Target, membrane-bound lytic murein transglycosylase B: MTVTRRTFALTLGAFGLAACNSAPSARTSRAKPSGLAAEFRPQPNAGYDAWVASFKNRASGYGLSAATVAAGFRGAGFLPGVIKRDRNQTEFKRSLEDYLSIAASDERIAKGRAAFARHRTTLTALEAKYGVDAEIICAIWGLESQYGERMGDIPIISSTSTLAFEGRRGVFFEKQLVAALKIIQNGDITANRMVGSWAGAMGHTQFIPTSYEGFAVDFTADGRRDIWSADPSDALASTAAYLQRNGWARGVKWGSESASGTLQPQAGGPKFATTGNFRAIKRYNNSDAYAIGVGHLSDRIAGAGPLRGQFPPDANGLTKDDRIALQQRLTRRGFDTGGADGVFGPKSKAAVSDYQRSKGLPVTGTPSQELLRSL

Starting design, a 72-residue minibinder: SLTKQELQQLVNFYLFILADKVEKKDPKSAKIIRKMGIAVMDADEKSFMRLFSQLPESLQNRIQAQIQDYLQ

Backbone model:
């Protein structure tokens, strides 16, 4: 039964009007879990096994051979850690300052410049071919996997089938599972090598399986679109192809920090003027913070300086420099803050609590100027 | 139960695949469909519907059926 054009327009209207999400992406680079925990290895689950049997009966309807499905599911299983991560995504909003402290950290800038120099020939060729700035491609590579250092080790067939079975996002993840199996059927990778994030993102630039099917390219011309191996060339080319096909305009900047800009994600913070290419980055990951992070990191890789605008002190009256100093002083006293990037995550809050306890202070986990002076 | 961003990604994926399939027979429609995929990612309903209305009815029916399937 066909839906009328008026009903279709109303459906699409509801879809389009409510799509905005300004929260920082969960894909901001964080330290990887130390190895694969038991929760990311297959665990017995009768419901999952029944769901897989049902999926196998549907698979031929998707154009998947029985041999492909058997190969794909060999060693696959239910991953309870994937469900835990999915349910914990309703998470802490980050200010733009905190987001950029991770996304464009000194370490990420330094590694980005080194990675750009090491891969200059490839990145320059991609810019010539696709019209996407070499530094933009490199910045996405940095935000998505720290230039290949954090591509993930979770088997994609297991993670996508687990999320499909769980059902909360089942339609989406069954489509990802089908796409992943088609990639295996095409011969681009074997099932045992197809690994990535807990949510099914793969390779150097974290393509989900449907994005891979739609946009990945074989730039090296070796007959495979290889986004997983140590050679990042196909992954970088696939990102450039994605941006080009999603409307990237050659020779146009992403935007810039500008006092007259209309985009101000953090009150009292820097303002930005943006272009159509800013929107193209948001099509890769739909977040203003992500797109500013890519754009700013790309400028830093090219040699530009930090943002000129100041961020206001936080709710505790601390500047970023104050928060970095606090983390450094706690670390010198043996309290593990998880680093000194000025972002107070769970490790930094725990370090504050432990220090307060050691001094007989009220244990709040809350940093302050007073606490900073006591260190 | 797709999130709005998941629906955008699946519709964009579908439209680009469809455009590739029809490229040889109807390159004008293929170009329109790709612009529709971009409009979806921008949540630009006005542009999407304007572009949609330019397609042959058979392609309109295919696209509408697939999007309705995603919504169920």
């Amino acid at each position: 039964m066909t839906v009328t054009r008026r009903t279709f327009a109303l459906t699409l209207g509801a879809f389009g009007l409510a799509a905005c999400n300004s929260a920082p992406s969960a894909r901001t680079s964080r330290a990887k879990p130390s190895g694969l925990a038991a929760e990311f290895r297959p665990q017995p689950n009768a419901g999952y096994d029944a769901w897989v049997a049902s999926f196998k009966n549907r698979a031929s309807g998707y154009g998947l051979s029985a041999a492909t499905v058997a190969a794909g599911f060999r060693g696959a299983g239910f991953l309870p850690g994937v469900i835990k991560r999915d349910r914990n995504q309703t998470e802490f909003k980050r200010s733009l300052e905190d987001y950029l402290s991770i996304a464009a950290s000194d370490e990420r800038i330094a590694k980005g410049r080194a990675a750009f120099a090491r891969h200059r020939t490839t990145l320059t060729a991609l810019e010539a071919k696709y019209g996407v700035d070499a530094e933009i491609i490199c910045a996405i590579w940095g935000l998505e996997s720290q230039y290949g250092e954090r591509m993930g080790d979770i088997p994609i067939i297991s993670s996508t089938s687990t999320l499909a079975f769980e059902g909360r996002r089942g339609v989406f993840f069954e489509k990802q599972l089908v796409a992943a199996l088609k990639i295996i059927q095409n011969g681009d990778i074997t099932a045992n090598r197809m690994v990535g994030s807990w949510a099914g993102a793969m390779g150097h630039t974290q393509f989900i399986p449907t994005s891979y099917e739609g946009f990945a390219v074989d730039f090296t011309a070796d007959g495979r679109r290889d986004i997983w191996s140590a050679d990042p060339s196909d992954a970088l080319a696939s990102t450039a192809a994605y941006l080009q096909r999603n409307g990237w305009a050659r020779g146009v900047k992403w935007g810039s920090e500008s006092a007259s800009g209309t985009l101000q994600p953090q009150a009292g913070g820097p303002k930005f003027a943006t272009t159509g290419n800013f929107r193209a980055i948001k099509r890769y990951n739909n977040s203003d913070a992500y797109a500013i992070g890519v754009g700013h990191l790309s400028d830093r890789i090219a040699g530009a300086g930090p943002l000129r605008g100041q961020f206001p002190p936080d709710a505790n009256g601390l500047t970023k420099d104050d928060r970095i100093a606090l983390q450094q002083r706690l670390t010198r006293r043996g309290f593990d803050t998880g680093g000194a990037d000025g972002v107070f995550g769970p490790k930094s809050k725990a370090a504050v609590s432990d220090y307060q306890r050691s001094k007989g202070l009220p244990v709040t986990g809350t940093p302050s100027q007073e606490l900073l002076r006591s260190l | 139960s797709l999130t709005k961003q998941e629906l955008q990604q699946l519709v964009n994926f579908y439209l680009f695949i469809l455009a590739d399939k029809v490229e040889k027979k109807d390159p004008k429609s293929a170009k329109i469909i790709r612009k529709m995929g971009i409009a979806v990612m921008d949540a630009d309903e006005k542009s999407f519907m304007r572009l949609f209305s330019q397609l042959p009815e058979s392609l309109q029916n295919r696209i509408q059926a697939q999007i309705q399937d995603y919504l169920q």

The site has three parts. Target F8, L12 and F15 form a hydrophobic helical face that meets side chains from all four binder helices. Target R169, F172 and K175 meet the binder's N-terminal end. The patch around target T210, F215, R245, N246 and R283 mixes polar, charged and aromatic groups, and faces binder helices 1 and 2.

All structures and binding outcomes here are computed, and none has been checked by experiment. Swap positions always refer to the binder.

## Variant 1: positions 4 and 67

The swaps are K to L at position 4 and I to V at position 67. Binder K4 rests against target A18, and I67 against target F8. In our computational screen, the pair is predicted to weaken binding. The variant has no reliable placement on the target, so the cause is unclear, though the smaller valine may cover target F8 less well. The starting design stays.

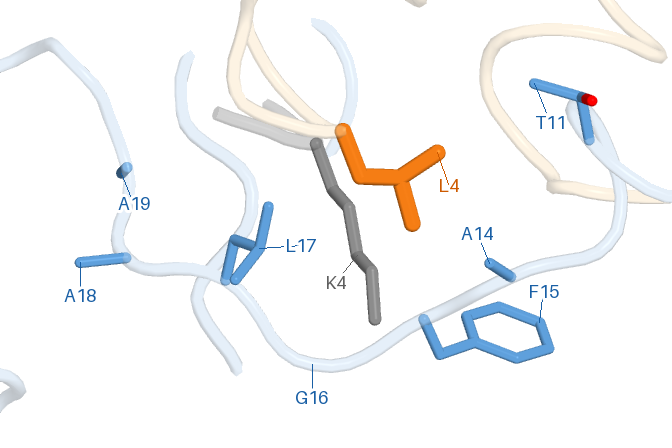
K to L at position 4 near target F15 and A18, with the old side chain gray, the new one orange and target residues blue. Throughout, dashed lines are the polar contacts of just the one model drawn; the discussion ignores those that don't recur across predictions.

## Variant 2: positions 6, 16 and 20

This variant has E to D at position 6, F to S at 16 and D to E at 20. Binder E6 and D20 form salt bridges with target R169 and R245 respectively, while F16 lies against target F215 and R245. Once these swaps are introduced, the design becomes a weaker binder in the prediction. No dependable pose emerges. Both acids keep their charge, so altered reach or the lost aromatic ring may be responsible.

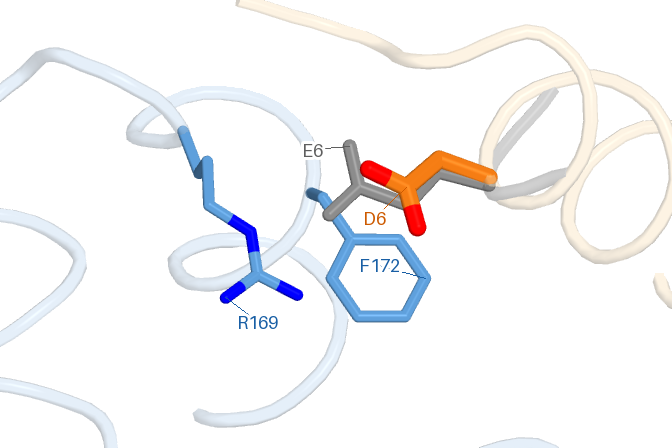
E to D at position 6 beside target R169 and F172, with the variant laid onto the earlier design's pose.

## Variant 3: positions 1, 12 and 67

The swaps are S to Y at position 1, N to Y at 12 and I to M at 67. Binder S1 grazes target R168 and R169, N12 hydrogen-bonds to target N246, and I67 touches target F8. Bearing these substitutions, the binder is expected to bind far less strongly. Its placement is uncertain, but tyrosine may be too bulky to replace the small amide at 12.

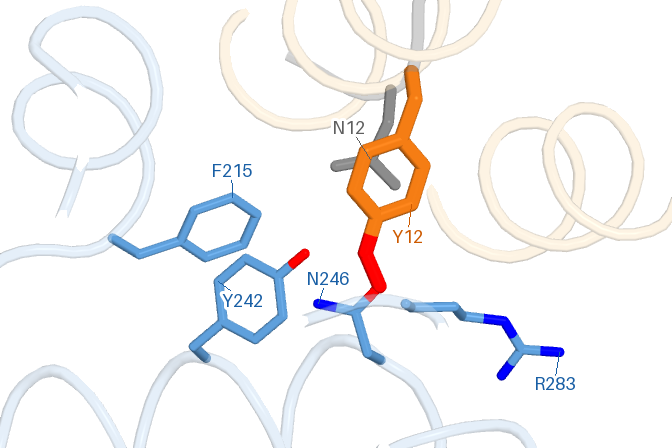
N to Y at position 12 among target F215, Y242, N246 and R283.

## Variant 4: positions 7, 38 and 40

This variant combines L to F at position 7, I to Q at 38 and V to I at 40. Binder L7 and V40 contact target F15, and I38 lies against target N246 and R283. The screen predicts that the set greatly weakens binding. Without a trustworthy pose, contacts cannot explain the loss. Enlarging two neighbours of target F15 at once might crowd it.

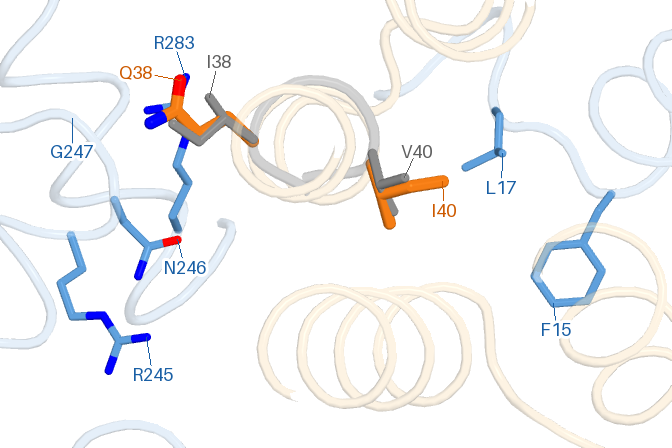
I to Q at position 38 and V to I at 40, with target F15, N246 and R283.

## Variant 5: positions 12, 52 and 57

The swaps are N to S at position 12, F to M at 52 and E to Q at 57. Binder N12 hydrogen-bonds to target N246, F52 meets target F8, and E57 only brushes target R5. With these in place, the design becomes a much weaker predicted binder. No clear pose is found. Serine may fall short of target N246, and methionine may be a poor substitute for a ring beside target F8.

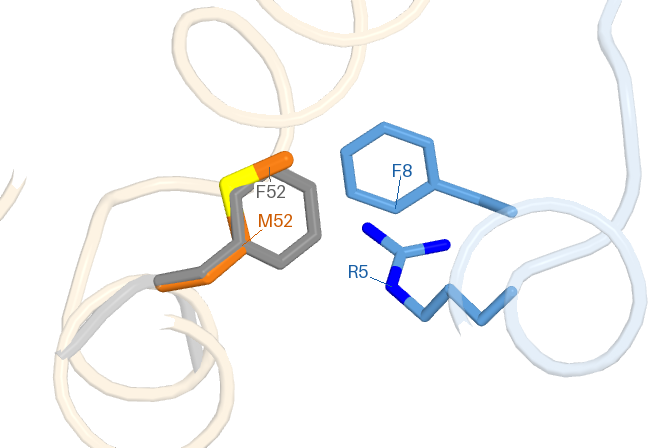
F to M at position 52 near target R5 and F8, with the variant laid onto the earlier design's pose.

## Variant 6: positions 4, 13 and 68

The starting design now receives K to L at position 4, F to P at 13 and Q to E at 68. Binder K4 touches target A18, F13 spans target T210, E213 and G214, and Q68 meets target V3. Carrying these swaps, the binder is predicted to bind far more strongly, and it becomes the best design so far.

L4 settles against target F15, P13 touches target T210, and E68 has no steady partner. Binder Q9 gains contact with target I208 and a backbone hydrogen bond to target T210. Binder N12 reaches target F215, while I38 loses target R283. Compact proline may let helix 1 sit closer, despite its usual cost to a helix, and leucine suits an aromatic neighbour. No swap is isolated, however, and L4 also appears in the weaker variant 1.

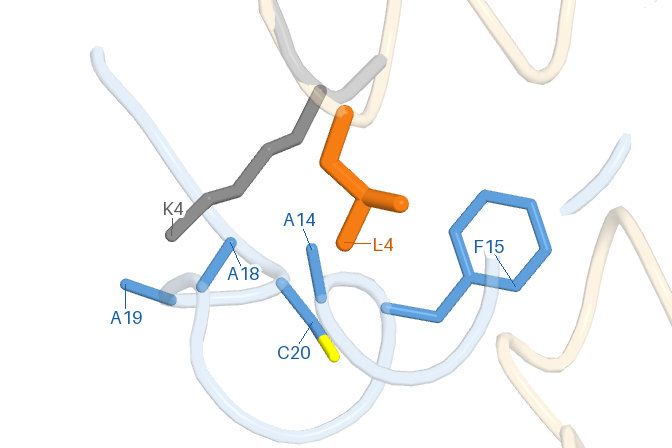
K to L at position 4 with target A14, F15 and A18.

## Variant 7: positions 6 and 13

The swaps, made on variant 6, are E to M at position 6 and P to I at 13. Binder E6 pairs with target R169 and leans on target F172, and P13 touches target T210. In the screen, these swaps are predicted to weaken binding sharply. M6 contacts target R169, F172 and F173 but cannot form a salt bridge, and I13 touches target T210 and S211. The contacts that binder Q9 and N12 gain in variant 6 disappear, suggesting that helix 1 sits less snugly.

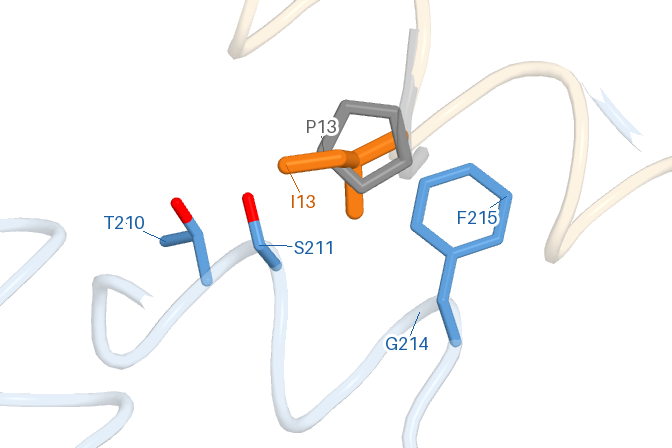
P to I at position 13 beside target T210, S211, G214 and F215.

## Variant 8: positions 4, 38 and 42

This variant has L to K at position 4, I to E at 38 and D to E at 42. Binder L4 contacts target F15, I38 contacts target N246, and D42 forms a salt bridge with target R283. Once the swaps are made, the design is modelled as a weaker binder. E42 keeps the bridge, but K4 has no stable contact, E38 only skims target R245, and binder Q9 loses its backbone hydrogen bond. Replacing two hydrophobic side chains with charges probably costs packing.

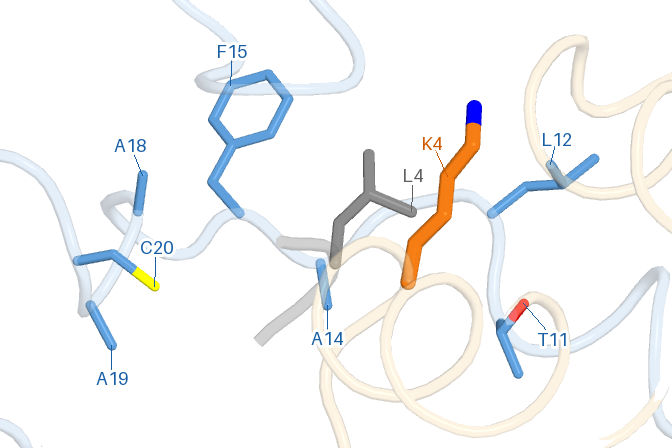
L to K at position 4 near target L12, F15 and A18.

## Variant 9: positions 5 and 7

The swaps are Q to R at position 5 and L to F at 7. Binder Q5 has no consistent partner, and L7 lies against target F15. Bearing both substitutions, the binder is predicted to bind more strongly than variant 6, and replaces it as the best design so far.

Binder R5 hydrogen-bonds to the backbone of target R283 and Y284 and rests on target N286. F7 covers target L12 and F15, and binder L71 also reaches target F15. Arginine's length and donor groups plausibly suit backbone carbonyls, while the ring may fill more of the hydrophobic face. Either could supply the gain, though F7 is also part of the much weaker variant 4.

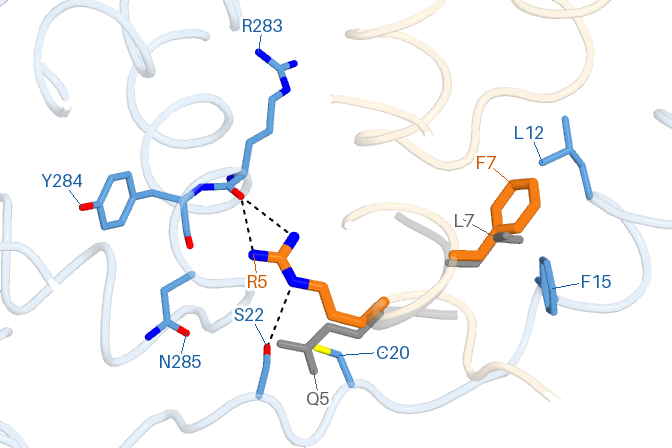
Q to R at position 5 and L to F at 7, with target L12, F15, R283 and Y284.

## Variant 10: positions 5 and 41

Variant 9 receives R to V at position 5 and M to D at 41. Binder R5 bonds to the backbone of target R283 and Y284, and M41 lies along target R283. Our screen predicts a large loss of binding. V5 merely grazes target N286, and D41 touches target R283 without forming a salt bridge. The missing hydrogen bonds are a likely cause, though losing methionine's long nonpolar chain may contribute.

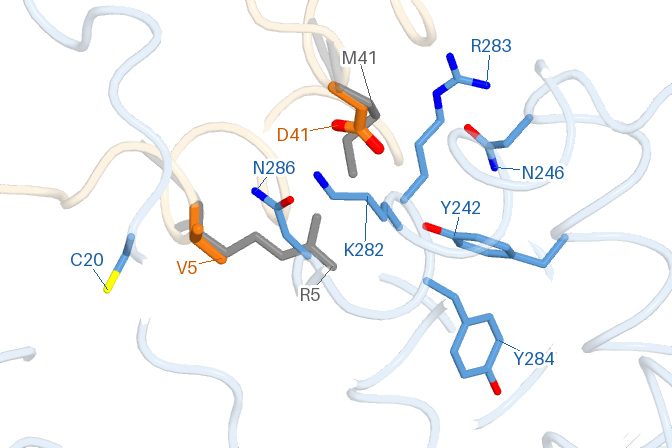
R to V at position 5 and M to D at 41, near target R283, Y284 and N286.

## Variant 11: positions 6 and 12

The swaps are E to F at position 6 and N to Y at 12. Binder E6 engages target R169 and F172, while N12 touches target F215 and hydrogen-bonds to target N246. Once both rings are introduced, the design is expected to be a far weaker binder. It cannot be placed reliably. Both polar interactions may be lost, consistent with the earlier swaps at these positions.

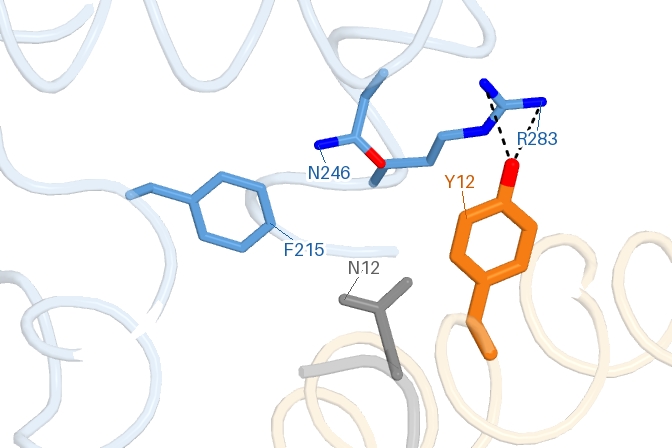
N to Y at position 12 beside target F215, N246 and R283.

## Variant 12: positions 6 and 52

This variant pairs E to S at position 6 with F to I at 52. Binder E6 bridges to target R169, and F52 sits against target F8. With these substitutions, the binder is computed to bind much less strongly. The pose is unresolved, but serine lacks the charge and isoleucine the ring, so two separate parts of the site may suffer.

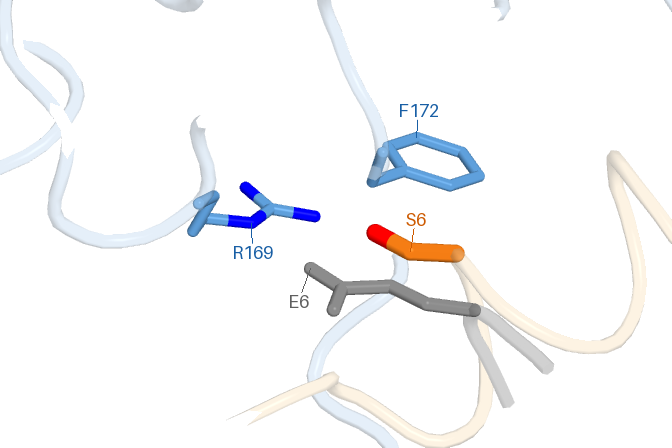
E to S at position 6 beside target R169 and F172, with the variant laid onto the earlier design's pose.

## Variant 13: positions 2, 9 and 42

The swaps are L to K at position 2, Q to W at 9 and D to Y at 42. Binder L2 rests on target V171 and F172, Q9 meets target F172, I208 and T210, and D42 pairs with target R283. In the screen, the set is predicted to weaken binding greatly.

W9 keeps the glutamine's contacts, while K2 makes only glancing ones. Y42 trades the salt bridge for packing against target R279 and R283 and a hydrogen bond to the backbone of target N246. Binder T3, M41 and N61 also gain contacts. These additions may not repay the lost leucine packing and charge pair.

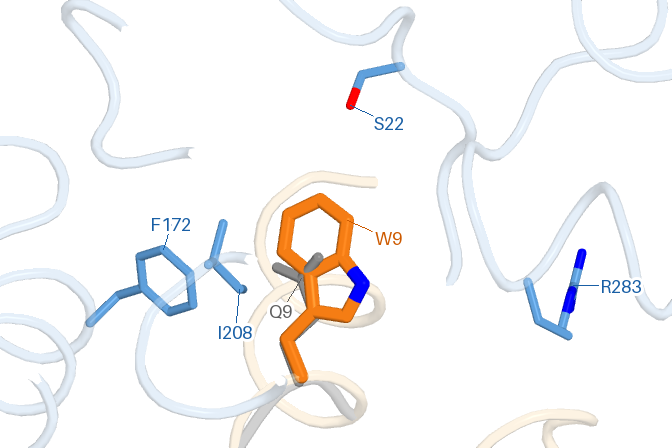
Q to W at position 9 among target S22, F172, I208 and R283.

## Variant 14: positions 17 and 69

This variant has I to Q at position 17 and D to S at 69. Binder I17 lies against target E213 and G214, and D69 forms a salt bridge with target K175. With both introduced, the design is predicted to be neither an appreciably tighter nor a weaker binder. Q17 keeps the same partners and S69 scarcely reaches target K175, suggesting that this bridge adds little. Neither swap is kept.

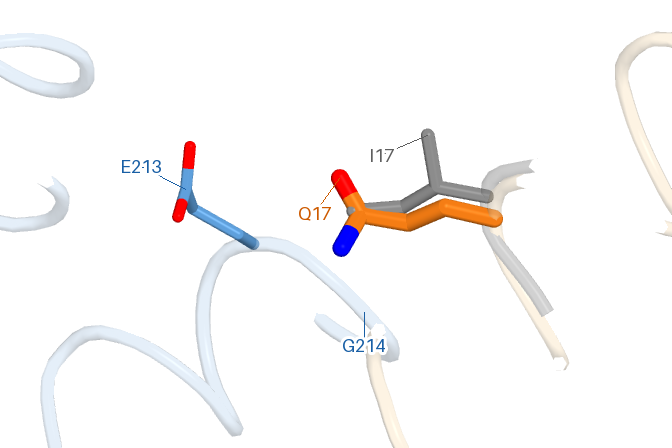
I to Q at position 17 beside target E213 and G214.

## The resulting design

The overall best is variant 9: SLTLREFQQLVNPYLFILADKVEKKDPKSAKIIRKMGIAVMDADEKSFMRLFSQLPESLQNRIQAQIEDYLQ

It differs from the start by L4, R5, F7, P13 and E68. Its interface is confidently modelled, and it is predicted to bind far more strongly than the starting design.

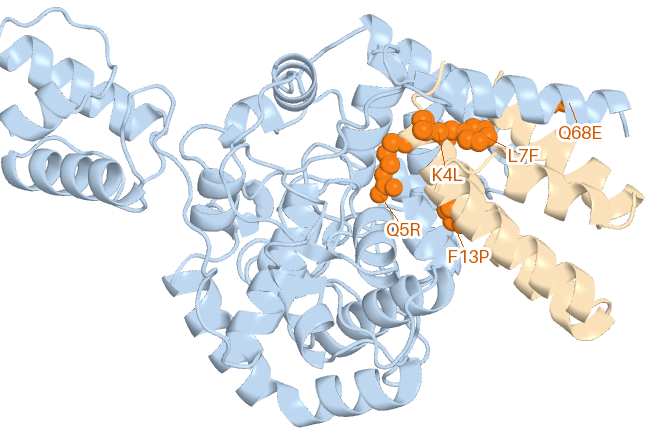
The whole final complex, with the target pale blue, the binder pale orange and side chains that differ from the start as orange spheres.

## What this target wants

The predictions favor hydrophobic cover for target F8, L12 and F15, supplied by leucine at binder position 4, aromatic rings at 7, 48 and 52, and isoleucine at 67. They also favor leucine at 2 against target V171 and F172, compact proline at 13 by target T210, and a ring at 16 against target F215.

The favored polar groups are glutamate at 6 for target R169, asparagine at 12 for target N246, arginine at 5 for the backbone of target R283 and Y284, and acids at 20 and 42 for target R245 and R283. Positions 17 and 69 appear tolerant.

The predictions argue against replacing binder E6, N12 or F52, adding bulk at 13, or putting charges at 2, 4, 38 and 41. Every variant changes several residues, so each preference is an inference, best supported at positions 6 and 12.